The target is an alkylhydroperoxidase AhpD family core domain protein.

Target sequence: MEIKNPMEVFQNEAPEVAAAFNNLIGALSSTGGLDARTQQLIYIGMKASQGDAGAVIAHTPMAKQAGATREELKDTILLTLTVSGIKGVVTCLQGALSAYDNC

Starting binder: SSEEAEVEEVVEEFMSEFAELYYSARFALGTDGPDSEIFDEVHREVEAVVREVMSDPDMTPEEKRRVLREKLLKILYRFARRLAEEIARRR

Every structure and every effect on binding below is a computed prediction, not a measurement.

What happens to binding when the binder carries A19Y+V50I?

Prediction: It probably deteriorates relative to the parent, the best design so far, which here is the starting binder. In the parent, Ala19 in helix 1 rests against target Pro6 and Met7, and Val50 in helix 2 against target Met1. Both substitutions add bulk and may crowd these sites, but the candidate cannot be placed reliably on the target.

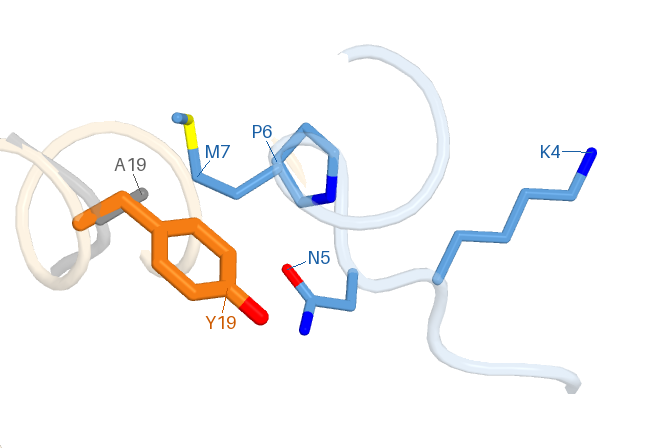
A19Y near target Pro6 and Met7, with the old side chain gray, the new one orange and target residues blue, as in all close-ups. These views use one predicted model apiece and draw its polar contacts as dashes; the text counts only contacts that most of the models share.

Should the V7A+E20A candidate bind worse than the parent?

Prediction: No, about the same. In helix 1, binder Glu20 gives up a hydrogen bond to target Tyr43 and a salt bridge to Lys47, but also escapes the like charge of Asp52, perhaps a fair trade. Binder Ala20 still touches target Tyr43, and Ala7 settles against target Met1.

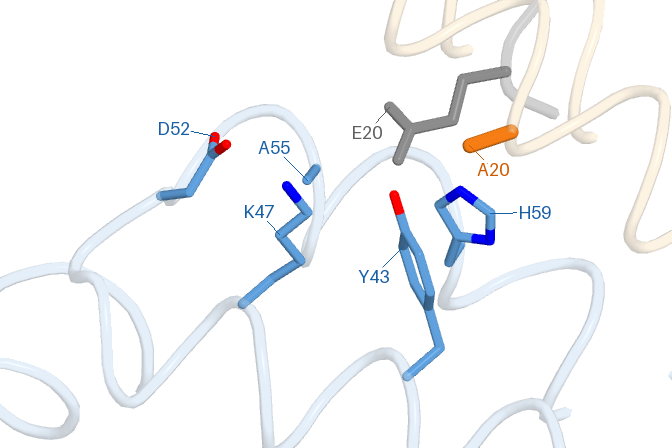
E20A with target Tyr43, Lys47 and Asp52.

Does E47L+R91K hurt or help?

Prediction: Neither. In helix 2, binder Leu47 lies against target Ile3 just as glutamate does. At the binder's tail, Lys91 loses the arginine's contact with target Ala36, which appears dispensable.

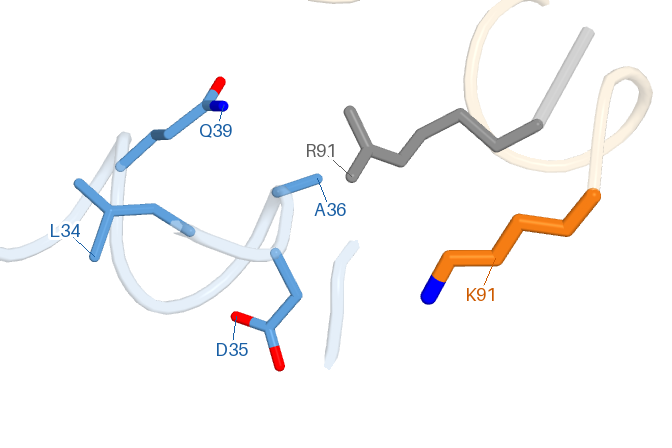
R91K near target Ala36 and Gln39.

Does Y23L+A80E reduce binding?

Prediction: Yes, it reduces it, and no dependable complex emerges. The parent's Tyr23 meets target Met7 and Phe21, while its Ala80, in helix 3, sits against target Pro61. Losing an aromatic ring or pressing a charge against proline could each be responsible.

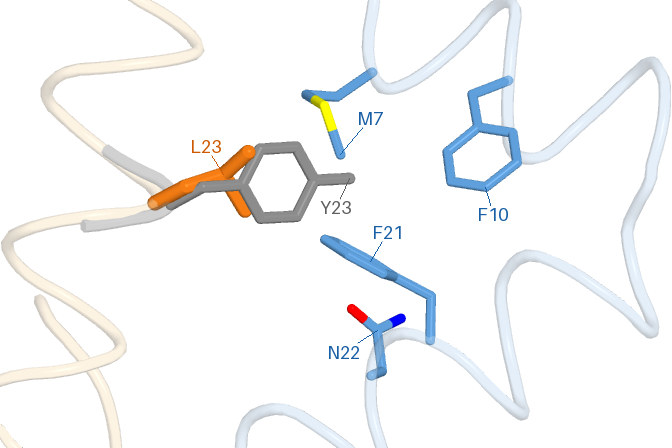
Y23L with target Met7, Phe10 and Phe21.

Any binding penalty from E8F+R26V?

Prediction: None, and no bonus either. In helix 1, binder Phe8 takes over the glutamate's contact with target Met1, and Val26 leans on target Ile25, which arginine only grazes. Extra hydrophobicity at these sites seems to buy little.

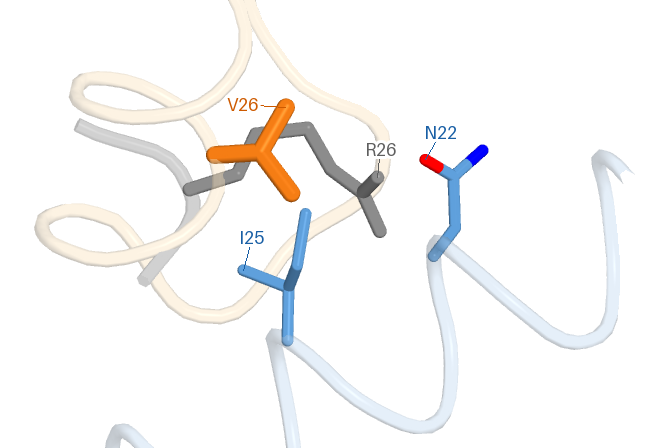
R26V with target Asn22 and Ile25.

How does binding respond to A80Y+E85L?

Prediction: It probably deteriorates, and the binder's placement becomes uncertain. In the parent, Glu85 only brushes target Gln65, whereas Ala80 directly faces target Pro61. Both larger residues tried at position 80 accompany a loss, hinting at limited room, though neither is tested alone.

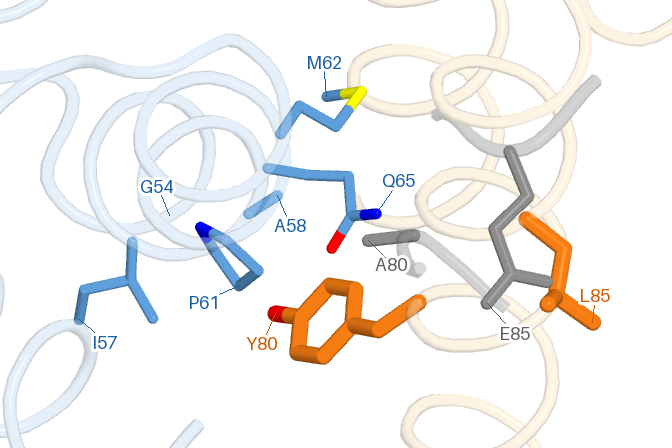
A80Y+E85L with target Ala58, Pro61, Met62 and Gln65.

Should the E17D candidate bind worse than the parent?

Prediction: No, about the same. In helix 1, the shorter Asp17 keeps the contact with target Gly54 but brings its negative charge near target Asp52. Any repulsion may be offset elsewhere, as binder Tyr23 gains a hydrogen bond to target Asn22.

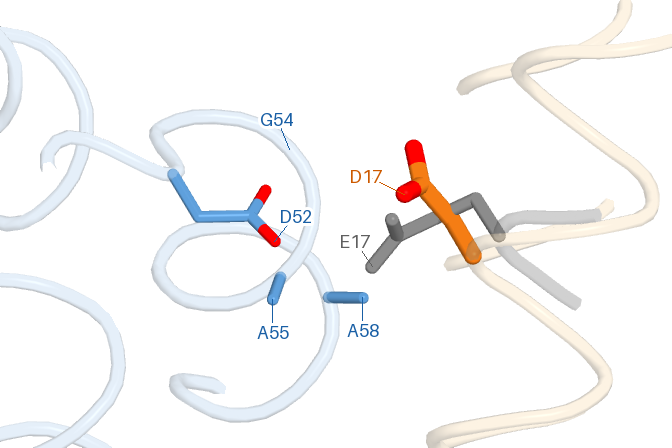
E17D with target Asp52 and Gly54.

Does E13K+A80G hurt or help?

Prediction: It helps greatly, and this candidate becomes the parent. Binder position 13 has no lasting target contact as either glutamate or lysine. Gly80 only skims target Ala58, Pro61 and Met62, where alanine presses on Pro61. Glycine usually destabilizes a helix, but removing the methyl group may let helix 3 seat better, consistent with the losses alongside glutamate and tyrosine here. The charge reversal at position 13 could also contribute.

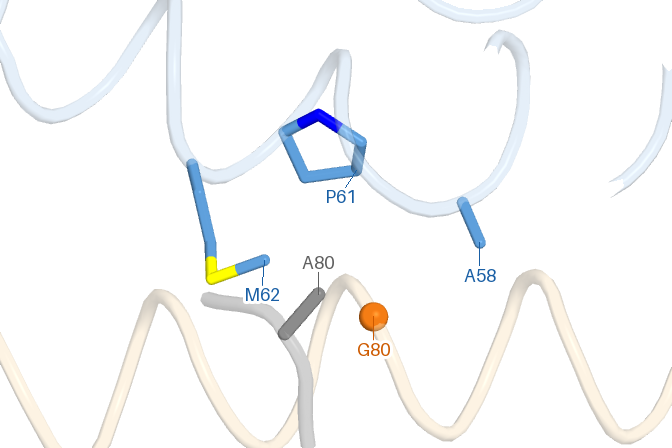
A80G with target Ala58, Pro61 and Met62.

Does Y22F+Y77F reduce binding?

Prediction: No, it increases it, and both substitutions are carried forward. Each removes a hydroxyl and keeps the ring. Binder Phe22 stays against target Met7. Phe77, in helix 3, stays against target Ile57, Pro61 and Ala99, despite losing a hydrogen bond to the Ala99 backbone. These nonpolar surfaces may prefer a plain ring, though the two effects cannot be separated.

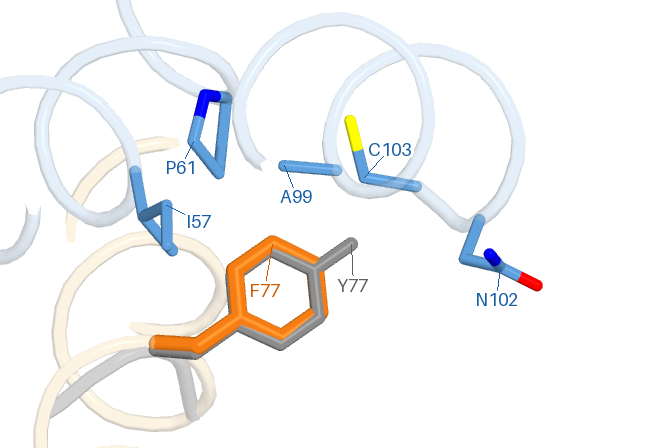
Y77F with target Ile57, Pro61 and Ala99.

Any binding penalty from R81I+I87D?

Prediction: Yes, a penalty. In helix 3, binder Ile81 preserves the arginine's contacts with target Pro61 and Cys103. Asp87, however, loses the isoleucine's hold on target Met62 and hardly reaches Gln65. Replacing a hydrophobic contact with a short, charged group is the likelier cause.

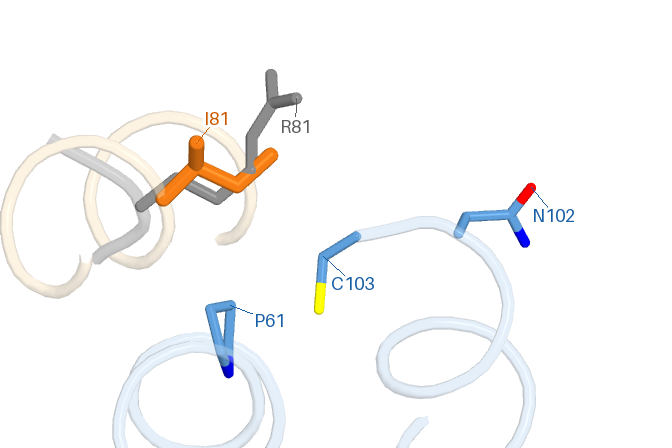
R81I with target Pro61, Asn102 and Cys103.

What happens to binding with F22Y+F39E?

Prediction: It probably deteriorates. Binder Tyr22 regains its hydroxyl and still meets target Met7. In helix 2, Glu39 hydrogen-bonds to target Asn5 and touches Met7, but lacks the ring that covers both in the parent. The new bond may be poor compensation, and the restored hydroxyl may cost something too.

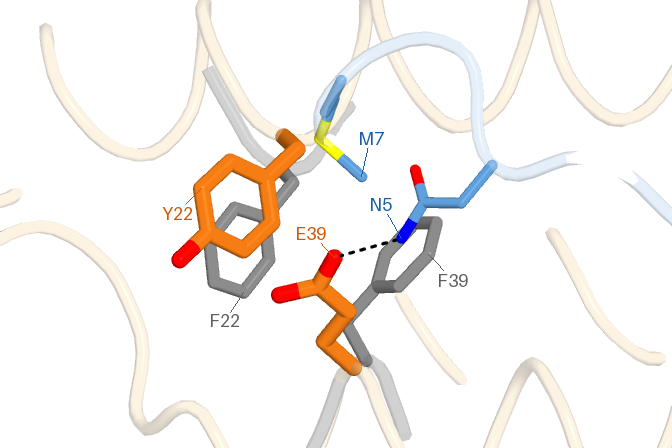
F22Y+F39E with target Asn5 and Met7.

Should the E4D+R26I candidate bind worse than the parent?

Prediction: No, about the same. Binder position 4 has no steady partner with either acid. Arg26 in this parent lies against target Asn22 and Ile25, and isoleucine only grazes them. As with valine earlier, the arginine seems replaceable.

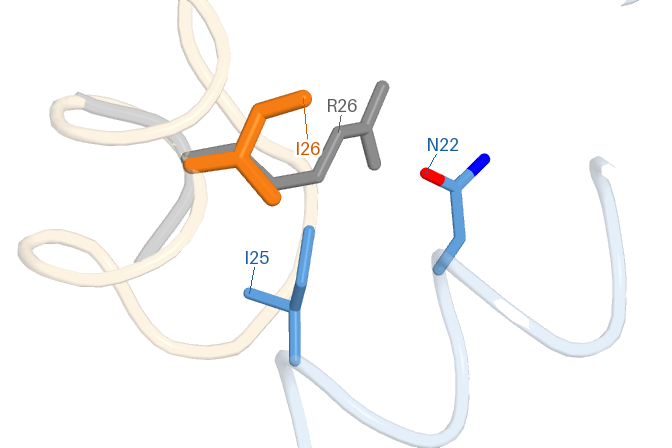
R26I with target Asn22 and Ile25.

Does F77E+A84E hurt or help?

Prediction: It hurts badly, leaving no trustworthy binding arrangement. The parent's Phe77 covers target Ile57, Pro61 and Ala99, and its Ala84 fits against target Pro61 and Met62. Carboxylates here would have to shed water against a largely nonpolar surface, which plausibly disrupts the seating of helix 3.

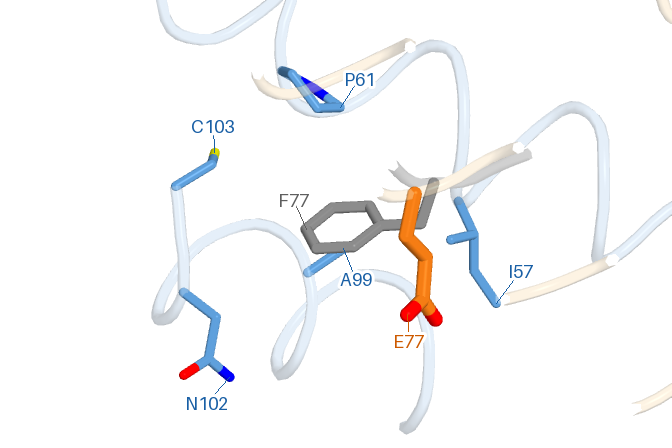
F77E laid onto the parent's pose, with target Ile57, Pro61 and Ala99.

Does E4R+Y23F reduce binding?

Prediction: Yes, it reduces it. Binder position 4 still makes no stable contact. Phe23 keeps target Met7 and Phe21 but exchanges Ile25 for Phe10, while binder Leu21 loses target Met62. The contacts do not clearly explain the drop, but removing a tyrosine hydroxyl is evidently no general recipe.

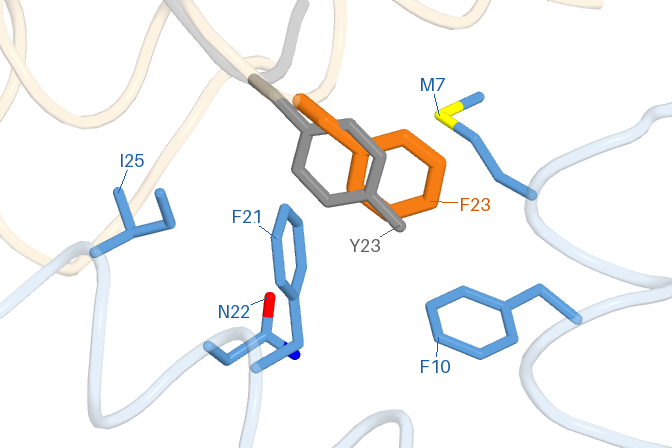
Y23F with target Met7, Phe10, Phe21 and Ile25.

Any binding penalty from V11M+G30Y?

Prediction: Yes, a penalty. Binder Val11, in helix 1, touches both target Met1 and Ile3, whereas the longer methionine keeps only Ile3. In the binder's loop, Gly30 brushes target Ser29, but tyrosine finds no lasting partner. A poorer fit at position 11 or reduced loop flexibility could explain the result.

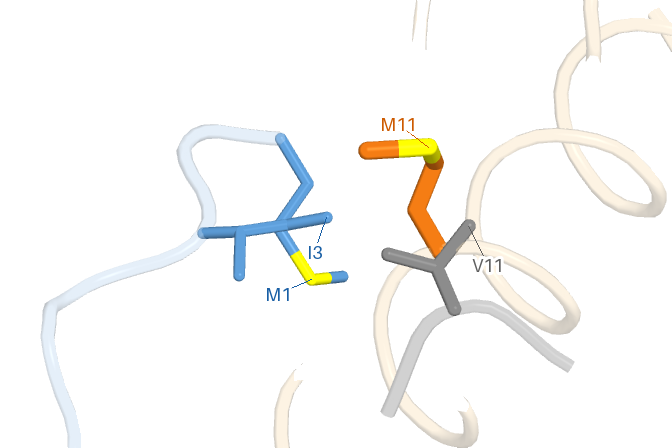
V11M with target Met1 and Ile3.

How does binding respond to E8N+E20I?

Prediction: It probably deteriorates. Binder Asn8 loses target Met1, and Ile20 forfeits the salt bridge to target Lys47 without finding another partner. The earlier candidate with Ala20 holds level, so losing that bridge is not necessarily enough. The lost Met1 contact or isoleucine's branched shape may matter.

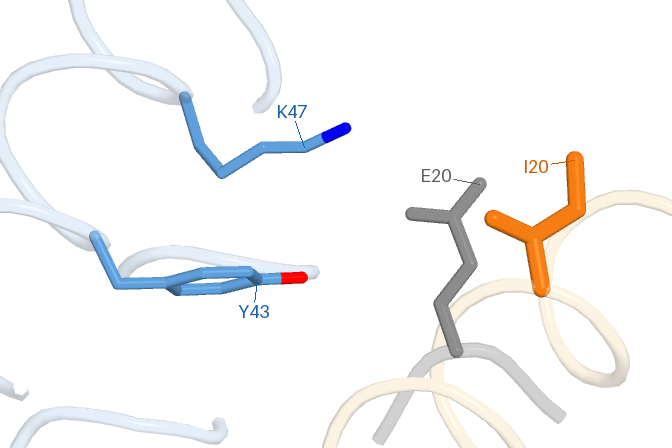
E20I with target Tyr43 and Lys47.

Should the V11A candidate bind worse than the parent?

Prediction: Yes, far worse. Binder Ala11 still touches target Ile3 but no longer reaches Met1, and neighboring binder Met15 also loses target Ile3. New contacts from binder Glu4, Glu8 and Glu12 do not compensate. This lone substitution, together with the methionine result, suggests that valine's compact, branched shape suits the target's N-terminal loop.

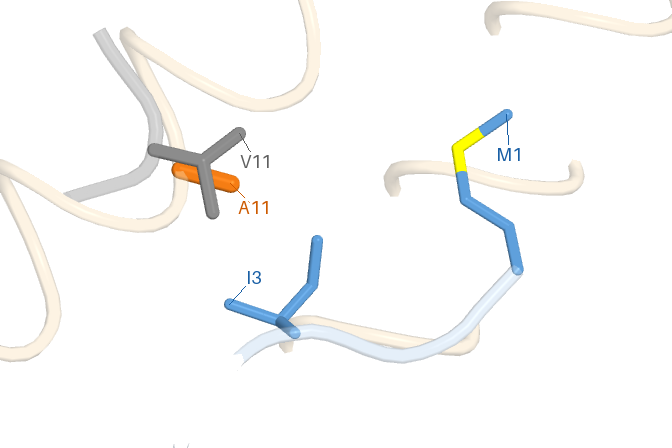
V11A with target Met1 and Ile3.

Does L21S+E47G hurt or help?

Prediction: It hurts. In helix 1, binder Leu21 nestles against target Ala58, His59 and Met62, whereas the small, polar serine makes only glancing contacts. Binder Gly47 nearly loses target Ile3, which both glutamate and leucine reach. Both substitutions strip away packing surface, so either may be responsible.

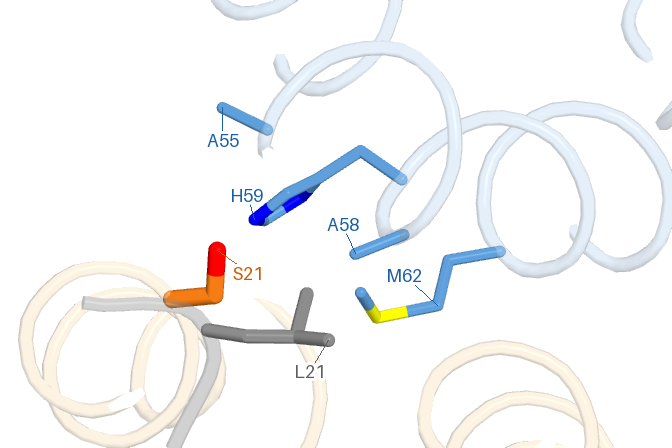
L21S with target Ala58, His59 and Met62.

Does M15I reduce binding?

Prediction: No, it increases it, and the substitution is kept. In helix 1, Ile15 touches the same target residues as methionine, Ile3 and Pro6. Around it, binder Phe18 gains target Met7, Phe39 gains target Ile3, and the Ser36 backbone hydrogen-bonds to target Asn5, although binder Leu21 loses target His59 and Met62. The stiffer, branched side chain may help settle the target's N-terminal segment.

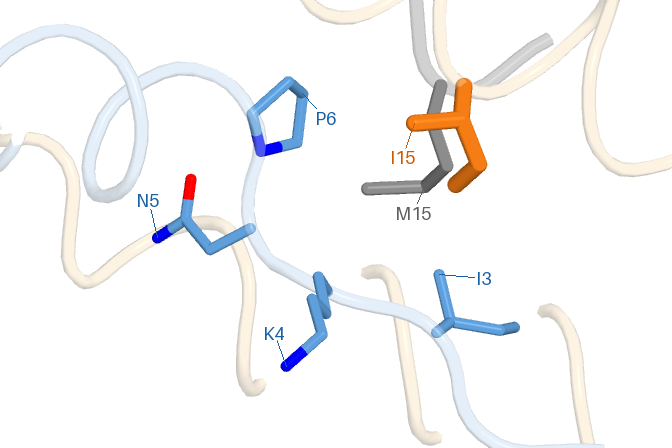
M15I with target Ile3, Asn5 and Pro6.

The best design overall carries E13K+M15I+Y22F+Y77F+A80G. It is predicted to bind far better than the starting binder, with a confidently modelled interface.

Final binder: SSEEAEVEEVVEKFISEFAELFYSARFALGTDGPDSEIFDEVHREVEAVVREVMSDPDMTPEEKRRVLREKLLKILFRFGRRLAEEIARRR

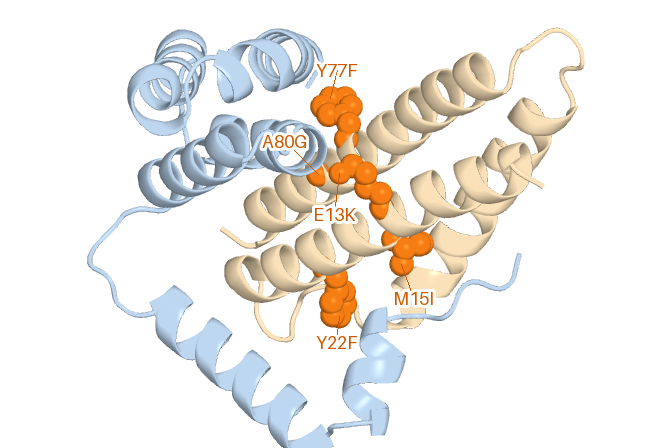
The final complex, with the target pale blue, the binder pale orange and side chains that differ from the start as orange spheres.

What, then, does this target want? Along its N-terminal stretch, from Met1 to Met7, the predictions favor well-fitted hydrophobic side chains. Binder Val11 and Ile15 have the clearest support, since each position is tested alone. The aromatic Phe22 and Phe39 cover target Met7, and binder Tyr23 extends the contact to target Phe21 and Ile25.

Around target Pro61 and Met62, the predictions favor a nonpolar face on helix 3, with a ring at binder position 77, glycine at 80, alanine at 84 and isoleucine at 87. Binder Leu21 nearby supplies packing against target Ala58. This evidence comes from paired substitutions and is less certain for any one position.

The predictions argue against shrinking or lengthening binder Val11, adding bulk at positions 19 or 80, replacing Tyr23, and putting acids at positions 39, 77, 84 or 87. Binder positions 26 and 91 look tolerant, and individual hydrogen bonds and salt bridges appear to matter less than a close nonpolar fit.